Substitutions in a minibinder against a bacterial dipeptidylpeptidase IV N-terminal domain-containing protein

Target sequence, possibly one domain of the protein: MLRHRSPRLLTATVAALALTAAGSFAADKLPASLAGDLGQPTGKIAFIRGGNIWIMNANGSDQFKVSEVGNADGRISWSPDGRRLAFTRSGQVTLKAPDNLGGKHKVYDIFLAYLDSAEAGKTFWWYRLTDDLGSRDPEWGPDGTITFTKDMNANTVNALLPNYQICTMNEDGDDFEILRKDWQNLPKFFTTPSVSPDGKIAFVLLDPKEGPVGIGILPKRHFMAPMDSIIAQVETMRGNVAPSWSPDGKWLAYVKNSLTEGGLYIATPDLSKKYLVFEPPVGATMSVRTPSWSPNSKWLTFGTTDGSIWVVDITGQKPRRISGPGTDSAPAWSKGMPKKK

Starting binder, 94 residues: MIKLYYLLKRLLDAADDGEDIEELFEELEEALDEVAEEYKDNEDIKDEIELLKNYLKWTKKQYKKNKDTNNDFMIMLIMRMIFFIVILMFFEMQ

Co-folded model of the target and the binder:
Amino acid sequence: MLRHRSPRLLTATVAALALTAAGSFAADKLPASLAGDLGQPTGKIAFIRGGNIWIMNANGSDQFKVSEVGNADGRISWSPDGRRLAFTRSGQVTLKAPDNLGGKHKVYDIFLAYLDSAEAGKTFWWYRLTDDLGSRDPEWGPDGTITFTKDMNANTVNALLPNYQICTMNEDGDDFEILRKDWQNLPKFFTTPSVSPDGKIAFVLLDPKEGPVGIGILPKRHFMAPMDSIIAQVETMRGNVAPSWSPDGKWLAYVKNSLTEGGLYIATPDLSKKYLVFEPPVGATMSVRTPSWSPNSKWLTFGTTDGSIWVVDITGQKPRRISGPGTDSAPAWSKGMPKKK
Amino acid sequence: MIKLYYLLKRLLDAADDGEDIEELFEELEEALDEVAEEYKDNEDIKDEIELLKNYLKWTKKQYKKNKDTNNDFMIMLIMRMIFFIVILMFFEMQ
Repeated sequence: MLRHRSPRLLTATVAALALTAAGSFAADKLPASLAGDLGQPTGKIAFIRGGNIWIMNANGSDQFKVSEVGNADGRISWSPDGRRLAFTRSGQVTLKAPDNLGGKHKVYDIFLAYLDSAEAGKTFWWYRLTDDLGSRDPEWGPDGTITFTKDMNANTVNALLPNYQICTMNEDGDDFEILRKDWQNLPKFFTTPSVSPDGKIAFVLLDPKEGPVGIGILPKRHFMAPMDSIIAQVETMRGNVAPSWSPDGKWLAYVKNSLTEGGLYIATPDLSKKYLVFEPPVGATMSVRTPSWSPNSKWLTFGTTDGSIWVVDITGQKPRRISGPGTDSAPAWSKGMPKKK
Repeated sequence: MIKLYYLLKRLLDAADDGEDIEELFEELEEALDEVAEEYKDNEDIKDEIELLKNYLKWTKKQYKKNKDTNNDFMIMLIMRMIFFIVILMFFEMQ
């Protein structure tokens, strides 16, 4: 084994410095002629402020706290009927391990919140969906299936050596399935899924030593493909994270992974055409987080590392800050107006 | 936090080559103190940084007690720190 692994060789995974410095070739913005009718950015946006779930109109008006859940963390996903939110809560366990890692260790589980009585300041109900200390980043699909990331080593003797996999369950927390059956023997992990309307799963392949390798796209039935094939595919999307399918399935939103200058992009499903949607201002030293699509697939909301939430159309024209700067994060656009039965 | 990750990879390479890594532990402790100060008000990661500081302190103690032993155990301890920081950075970037 040659011992020429220098720290510089790791820049392609978590240290985005080499990727951003090596020449991000700017993609063009989507021409208006290809965007079609943009409509209006209507609906509701759920987001996290101070560990609690808030909702506002897509123009930033009428912001209100939905629930004092505490420790809300990461992505929020609306149920198909708009009456519930799936979200992650972090918690802590104290490790008393013999290997002297005593201290608080952050853990995660998935919860649901009801929105039926959000009006007039009523307290919303919320409840636990998982109790495994490792489930996070839920996506609620149109058939009620929740697709999520799970640390398979959470709550085990190996808790400090995480093993992330993409899993599914129904909205009652039953019918649990791990998409990659040979997960214990893999050198790399599957994380942060987004499911298209036709069942393609976009994900980030994560190397536990090197960080995110890139974005892959596989239909569920192909998740047992050989790892070398998957690695080759994700390498074509090296330097990208946070995939999010548009509701119409025509676009995959993603973020160029950069600690200082990450931008928002959209691509056709075959990744043959890529367009810039939002690039932080020169010198702003901010990065895009958690893109989420409007119901008509013509608008995106996203967070930035300064604690702001933004809205922009797919042509990338006239991005608007609708909250912050401050402590806001993880915006999720409703799938439509909440409906009563 | 990139500086911390870079130093951890240097520590791993030096340990794997059998080099004296005592100075690198000191550089890591300084870098970790800087990260702890930078994120002291971030409730999402400040406790995780403190856990990492405790783990580094313990690892340094094991190194000093066992300088002449097989490095496989030390390499495993360093790898745990790398996994920890990689995961923390990845989810921060999402």

The target's site combines nonpolar side chains, including Leu101, Pro162, Tyr164 and Leu206, with charged ones, including Lys106, Arg136, Lys209 and Glu210. The binder meets it through helices 1, 3 and 4 and a short tail. All structures and effects described here come from computational prediction, not measurement.

1. The first mutant has tryptophan in place of Glu92, a helix 4 residue whose backbone hydrogen-bonds to the target's Arg289. Predicted affinity is greatly reduced, and no reliable pose emerges. The indole may be too bulky here, or the negative charge may be missed.

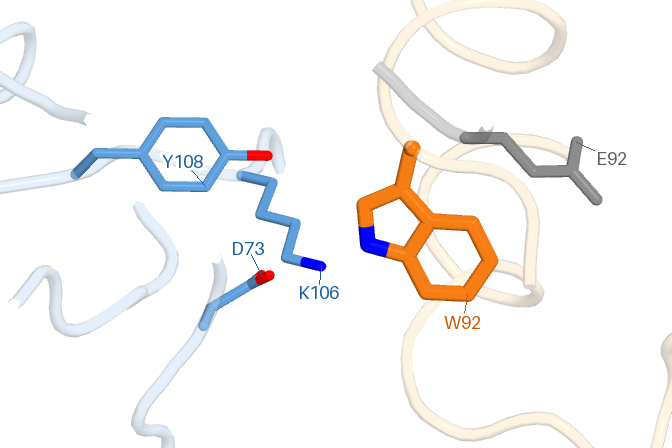
Tryptophan (orange) in place of Glu92 (gray), with the target's Asp73, Lys106 and Tyr108 (blue). In every panel, a dashed line is a polar contact in that particular model; the description keeps to bonds found in a majority of the models.

2. Phenylalanine goes in place of Tyr5, which from helix 1 rests on the target's Leu10 and hydrogen-bonds to the backbone of its Lys209. According to the prediction, the binder becomes worse at holding the target. Its placement is now uncertain, and since only a hydroxyl is removed, the loss of that hydrogen bond is the likely cause.

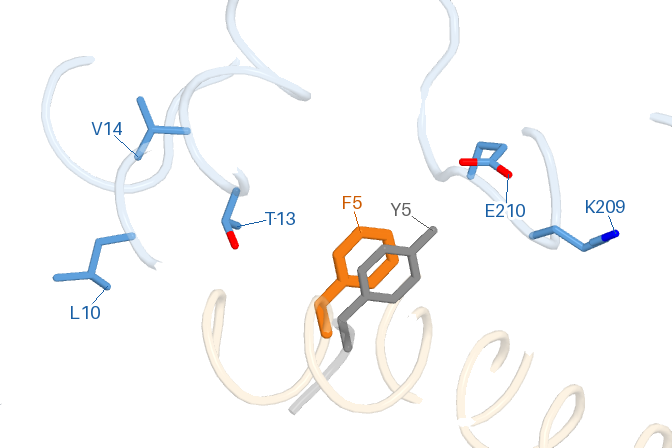
Phenylalanine in place of Tyr5, with the target's Leu10, Lys209 and Glu210.

3. This mutant carries threonine in place of Gln94, the last residue, which contacts the target's Thr192 and hydrogen-bonds to the backbone at Ala242 and Thr290. The computed verdict is strongly detrimental. No trustworthy complex results; a short, branched side chain perhaps cannot reach as glutamine does.

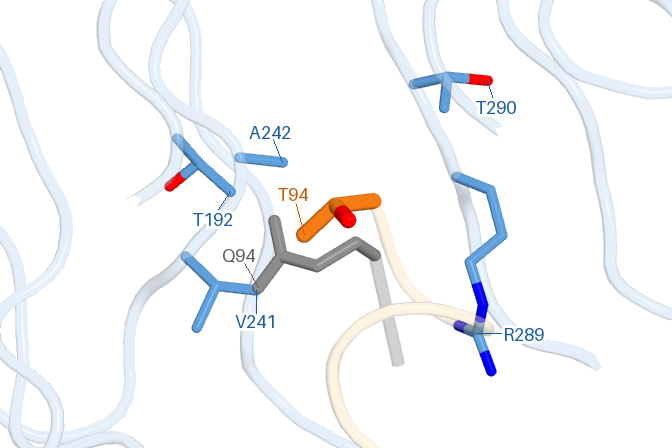
Threonine in place of Gln94, with the target's Thr192, Ala242 and Thr290.

4. Isoleucine stands in place of Met89, a helix 4 residue that only grazes the target's Leu259. Modelled affinity falls sharply, and the binder finds no definite position. So slight a contact does not explain the loss, though branching at the β-carbon may strain the helix.

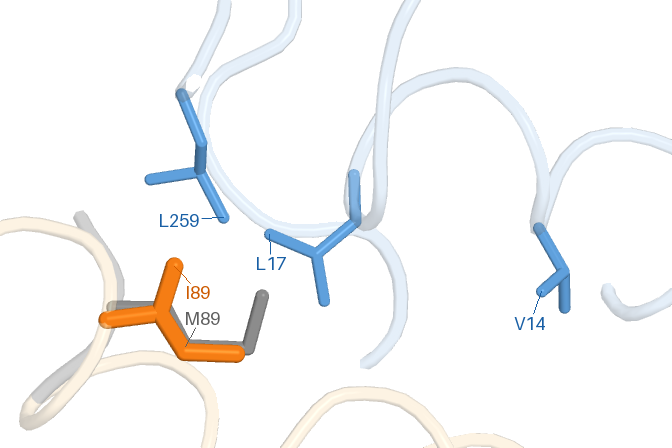
Isoleucine in place of Met89, with the target's Val14, Leu17 and Leu259.

5. Valine is put in place of Asp16, in helix 1, which has no consistent contact with the target. The prediction makes this mutant far worse at holding the target. Its pose is unreliable, and the contacts offer no explanation.

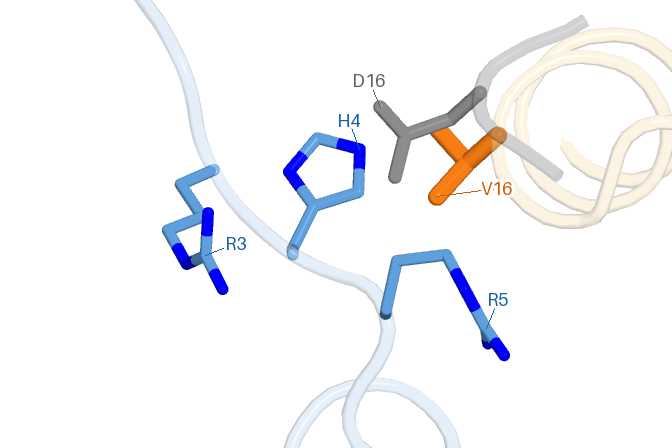
Valine in place of Asp16, with the target's Arg3, His4 and Arg5.

6. The substitution is leucine in place of Met93, a tail residue that brushes the target's Val241, Asn257 and Arg289. The model judges it highly detrimental and cannot place the binder with confidence. Methionine's flexibility may matter, but these faint contacts leave the cause open.

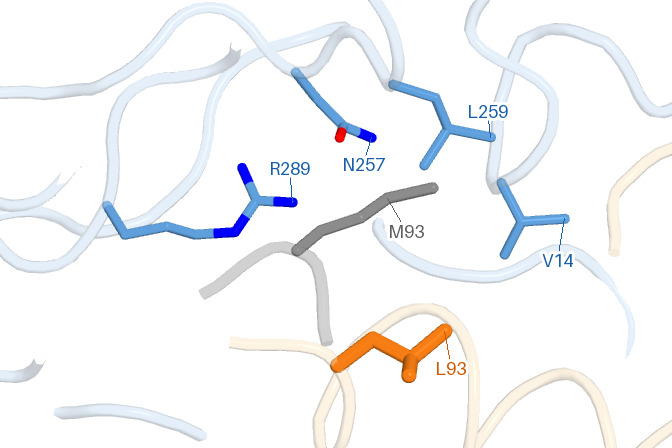
Leucine in place of Met93, overlaid on the earlier pose, with the target's Asn257, Leu259 and Arg289.

7. Valine takes the place of Trp58, which lies in helix 3 against the target's Asp99 and Asn100. Predicted affinity improves, and this mutant succeeds the starting design as the running best. Val58 packs against the target's Leu101, although the binder's Leu51 loosens from that residue and its Arg80 loses a salt bridge to the target's Asp99. A small aliphatic group probably fits this loop better than a broad indole.

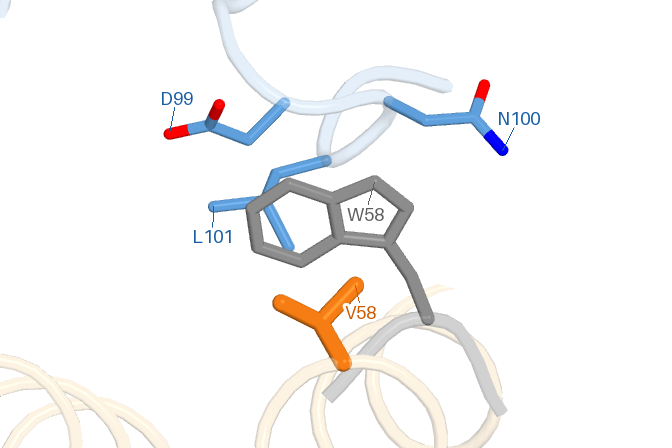
Valine in place of Trp58, with the target's Asp99, Asn100 and Leu101.

8. Next comes glutamine in place of Ile82, a helix 4 residue lying against the target's Lys209. By the prediction, the binder holds the target much less well. No dependable pose remains, plausibly because a polar amide is a poor partner for the hydrocarbon stem of lysine.

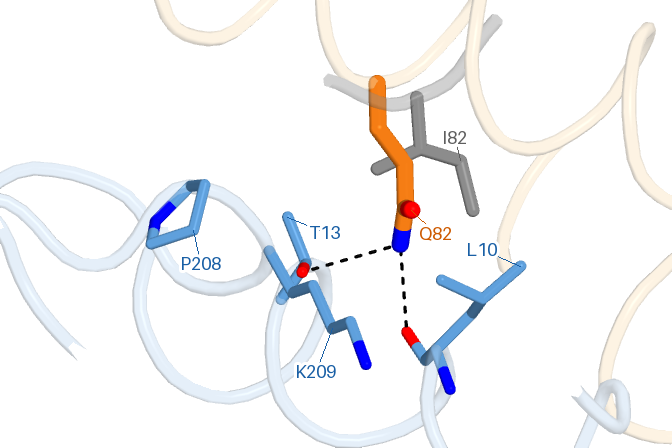
Glutamine in place of Ile82, with the target's Pro208 and Lys209.

9. This mutant has valine in place of Leu51, in helix 3, which now only skims the target's Leu101, Gly102, Lys104 and His105. The computed verdict is detrimental. Val51 packs against the target's Lys104, but the binder's Arg80, Phe91 and Glu92 lose contacts with the target's Leu161, Thr191 and Arg136, respectively. A β-branched residue may change how helix 3 sits and so disturb helix 4.

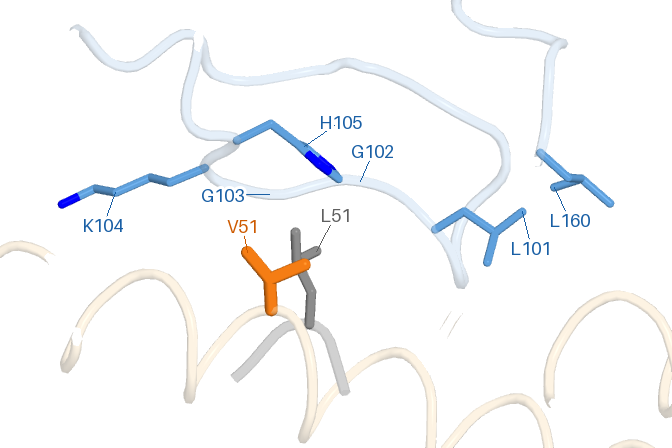
Valine in place of Leu51, with the target's Leu101, Gly102, Lys104 and His105.

10. Histidine is tried in place of Tyr5, which still hydrogen-bonds to the backbone of the target's Lys209. Modelled affinity rises, and the mutant becomes the running best. His5 keeps the bond and also rests on the target's Glu210. The binder's Lys9 now packs against the target's Lys209, its Asp13 forms a salt bridge to that lysine, and its Phe84 meets the target's His105. Unlike phenylalanine, histidine can hydrogen-bond through its side chain, and being smaller than tyrosine it may let helix 1 sit closer.

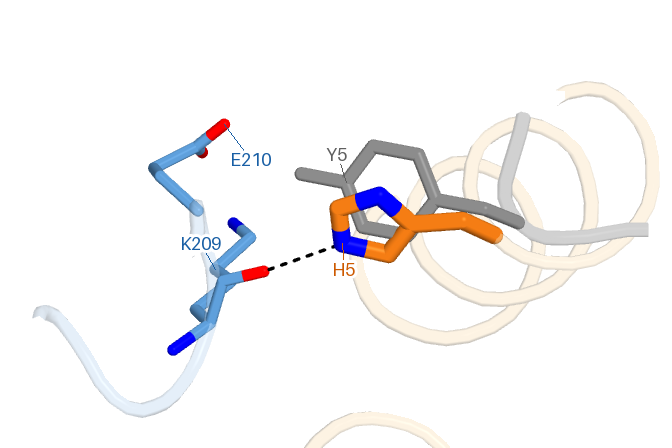
Histidine in place of Tyr5, with the target's Lys209 and Glu210.

11. Arginine goes in place of Phe84, the helix 4 residue resting on the target's His105. The binder is predicted to be far worse at holding the target. Arg84 still meets that histidine, but the pose shifts: new contacts form with the target's Leu160, Lys209 and Leu259, while the binder's His5, Lys9 and Asp13 lose theirs with Lys209. The cost of partly burying a charge may drive the movement.

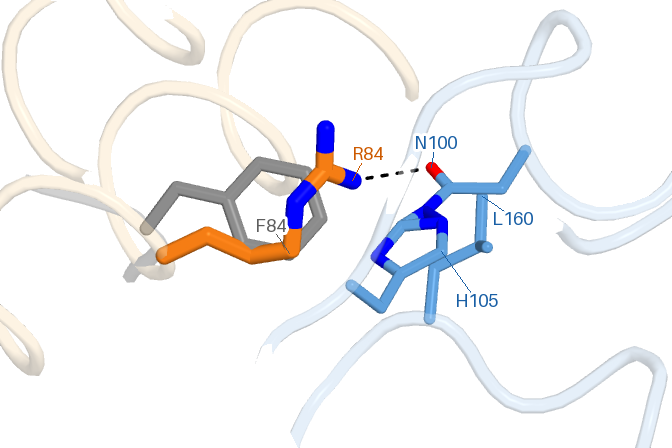
Arginine in place of Phe84, with the target's Asn100, His105 and Leu160.

12. The substitution is histidine in place of Tyr55, which lies in helix 3 against the target's Leu101. The model finds it beneficial, and it joins Val58 and His5 in the running best. His55 keeps the contact, while the binder's Glu48 gains a hydrogen bond to the target's His105 and its Leu51 packs against the target's Leu95 and Gly103. The smaller ring probably lets helix 3 settle against this loop.

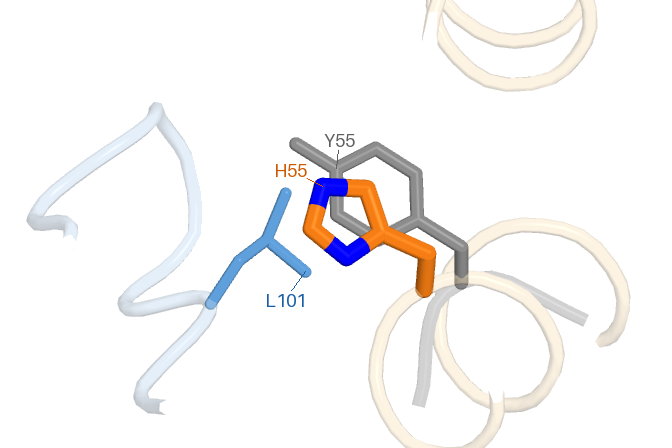
Histidine in place of Tyr55, with the target's Leu101.

13. Leucine stands in place of Glu92, which in the running best forms salt bridges with the target's Lys106 and Arg136 and a hydrogen bond with its Tyr108, despite lying near its like-charged Asp73. Predicted affinity drops steeply, leaving no credible pose. Like tryptophan, leucine lacks the carboxylate that this basic patch appears to need.

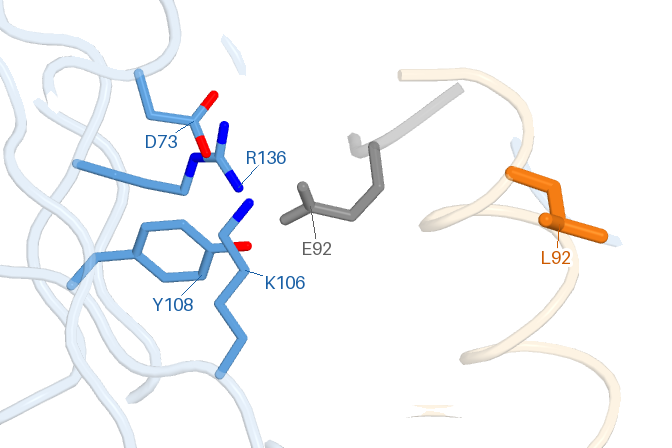
Leucine in place of Glu92, overlaid on the earlier pose, with the target's Asp73, Lys106, Tyr108 and Arg136.

14. This mutant carries isoleucine in place of Leu51, now packed against the target's Leu95, Gly103 and His105. According to the prediction, it is worse at holding the target. Ile51 makes only glancing contact with the target's Gly102 and Lys104, and the binder's Glu48 and Asn54 lose their hydrogen bonds to the target. Isoleucine shares leucine's size but valine's β-branch, which suggests that shape is the difficulty.

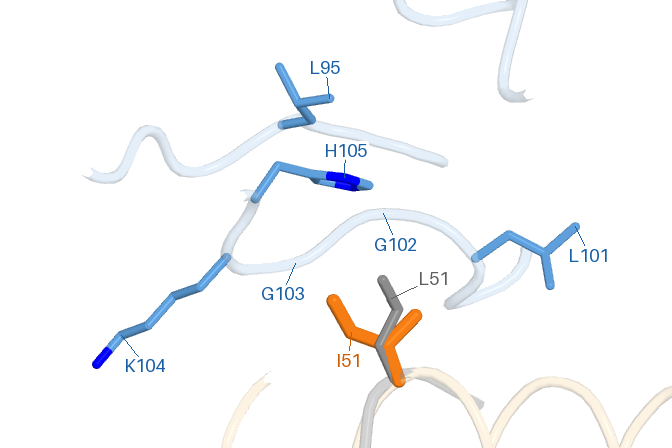
Isoleucine in place of Leu51, with the target's Leu95, Gly102, Gly103, Lys104 and His105.

15. Aspartate is put in place of Glu92, the partner of the target's Lys106, Tyr108 and Arg136. The computed effect is inconsequential, and the running best keeps glutamate. Asp92 retains both salt bridges and the hydrogen bond, so charge seems to matter more here than length.

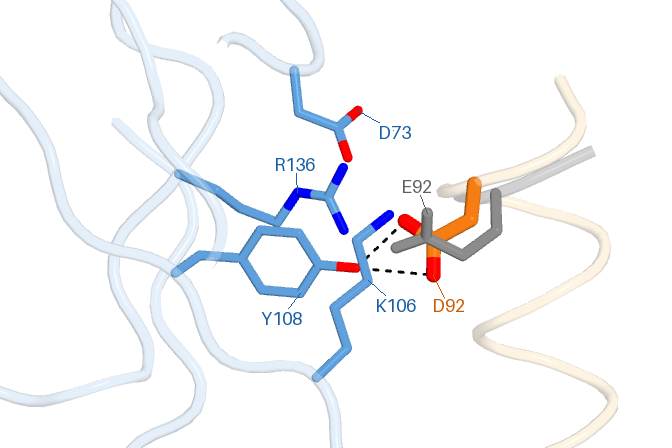
Aspartate in place of Glu92, with the target's Asp73, Lys106, Tyr108 and Arg136.

The best design overall is mutant 12, which combines His5, His55 and Val58 and is predicted to bind far better than the starting design.

Final sequence: MIKLHYLLKRLLDAADDGEDIEELFEELEEALDEVAEEYKDNEDIKDEIELLKNHLKVTKKQYKKNKDTNNDFMIMLIMRMIFFIVILMFFEMQ

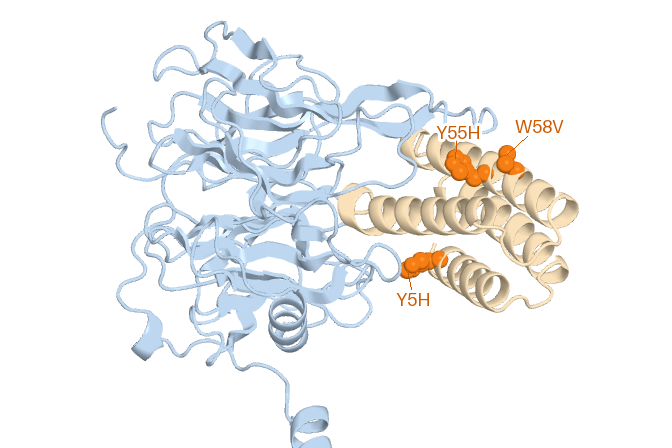
The final complex, with the target pale blue, the binder pale orange and the side chains that differ from the start as orange spheres.

The predictions favor a nonpolar face on helix 4. The binder's Phe83, Val86, Ile87, Phe90 and Phe91, none of them varied here, cover the target's surface around Pro162, Tyr164, Thr191 and Leu206. Beside them, Ile82 is preferred to glutamine and Phe84 to arginine. Binder position 92 is best given a carboxylate for the target's Lys106 and Arg136, and position 5 a compact hydrogen-bonding ring for the backbone of its Lys209. Along the target's loop around Leu101, the predictions favor smaller side chains, histidine at binder position 55 and valine at 58, with leucine at 51.

They disfavor β-branching at binder position 51, nonpolar residues at 92 and loss of the hydrogen bond at 5. The binder's Asp16, Met89, Met93 and Gln94 also seem best retained, although each was tested with only one replacement and the first three hardly touched the target at the time.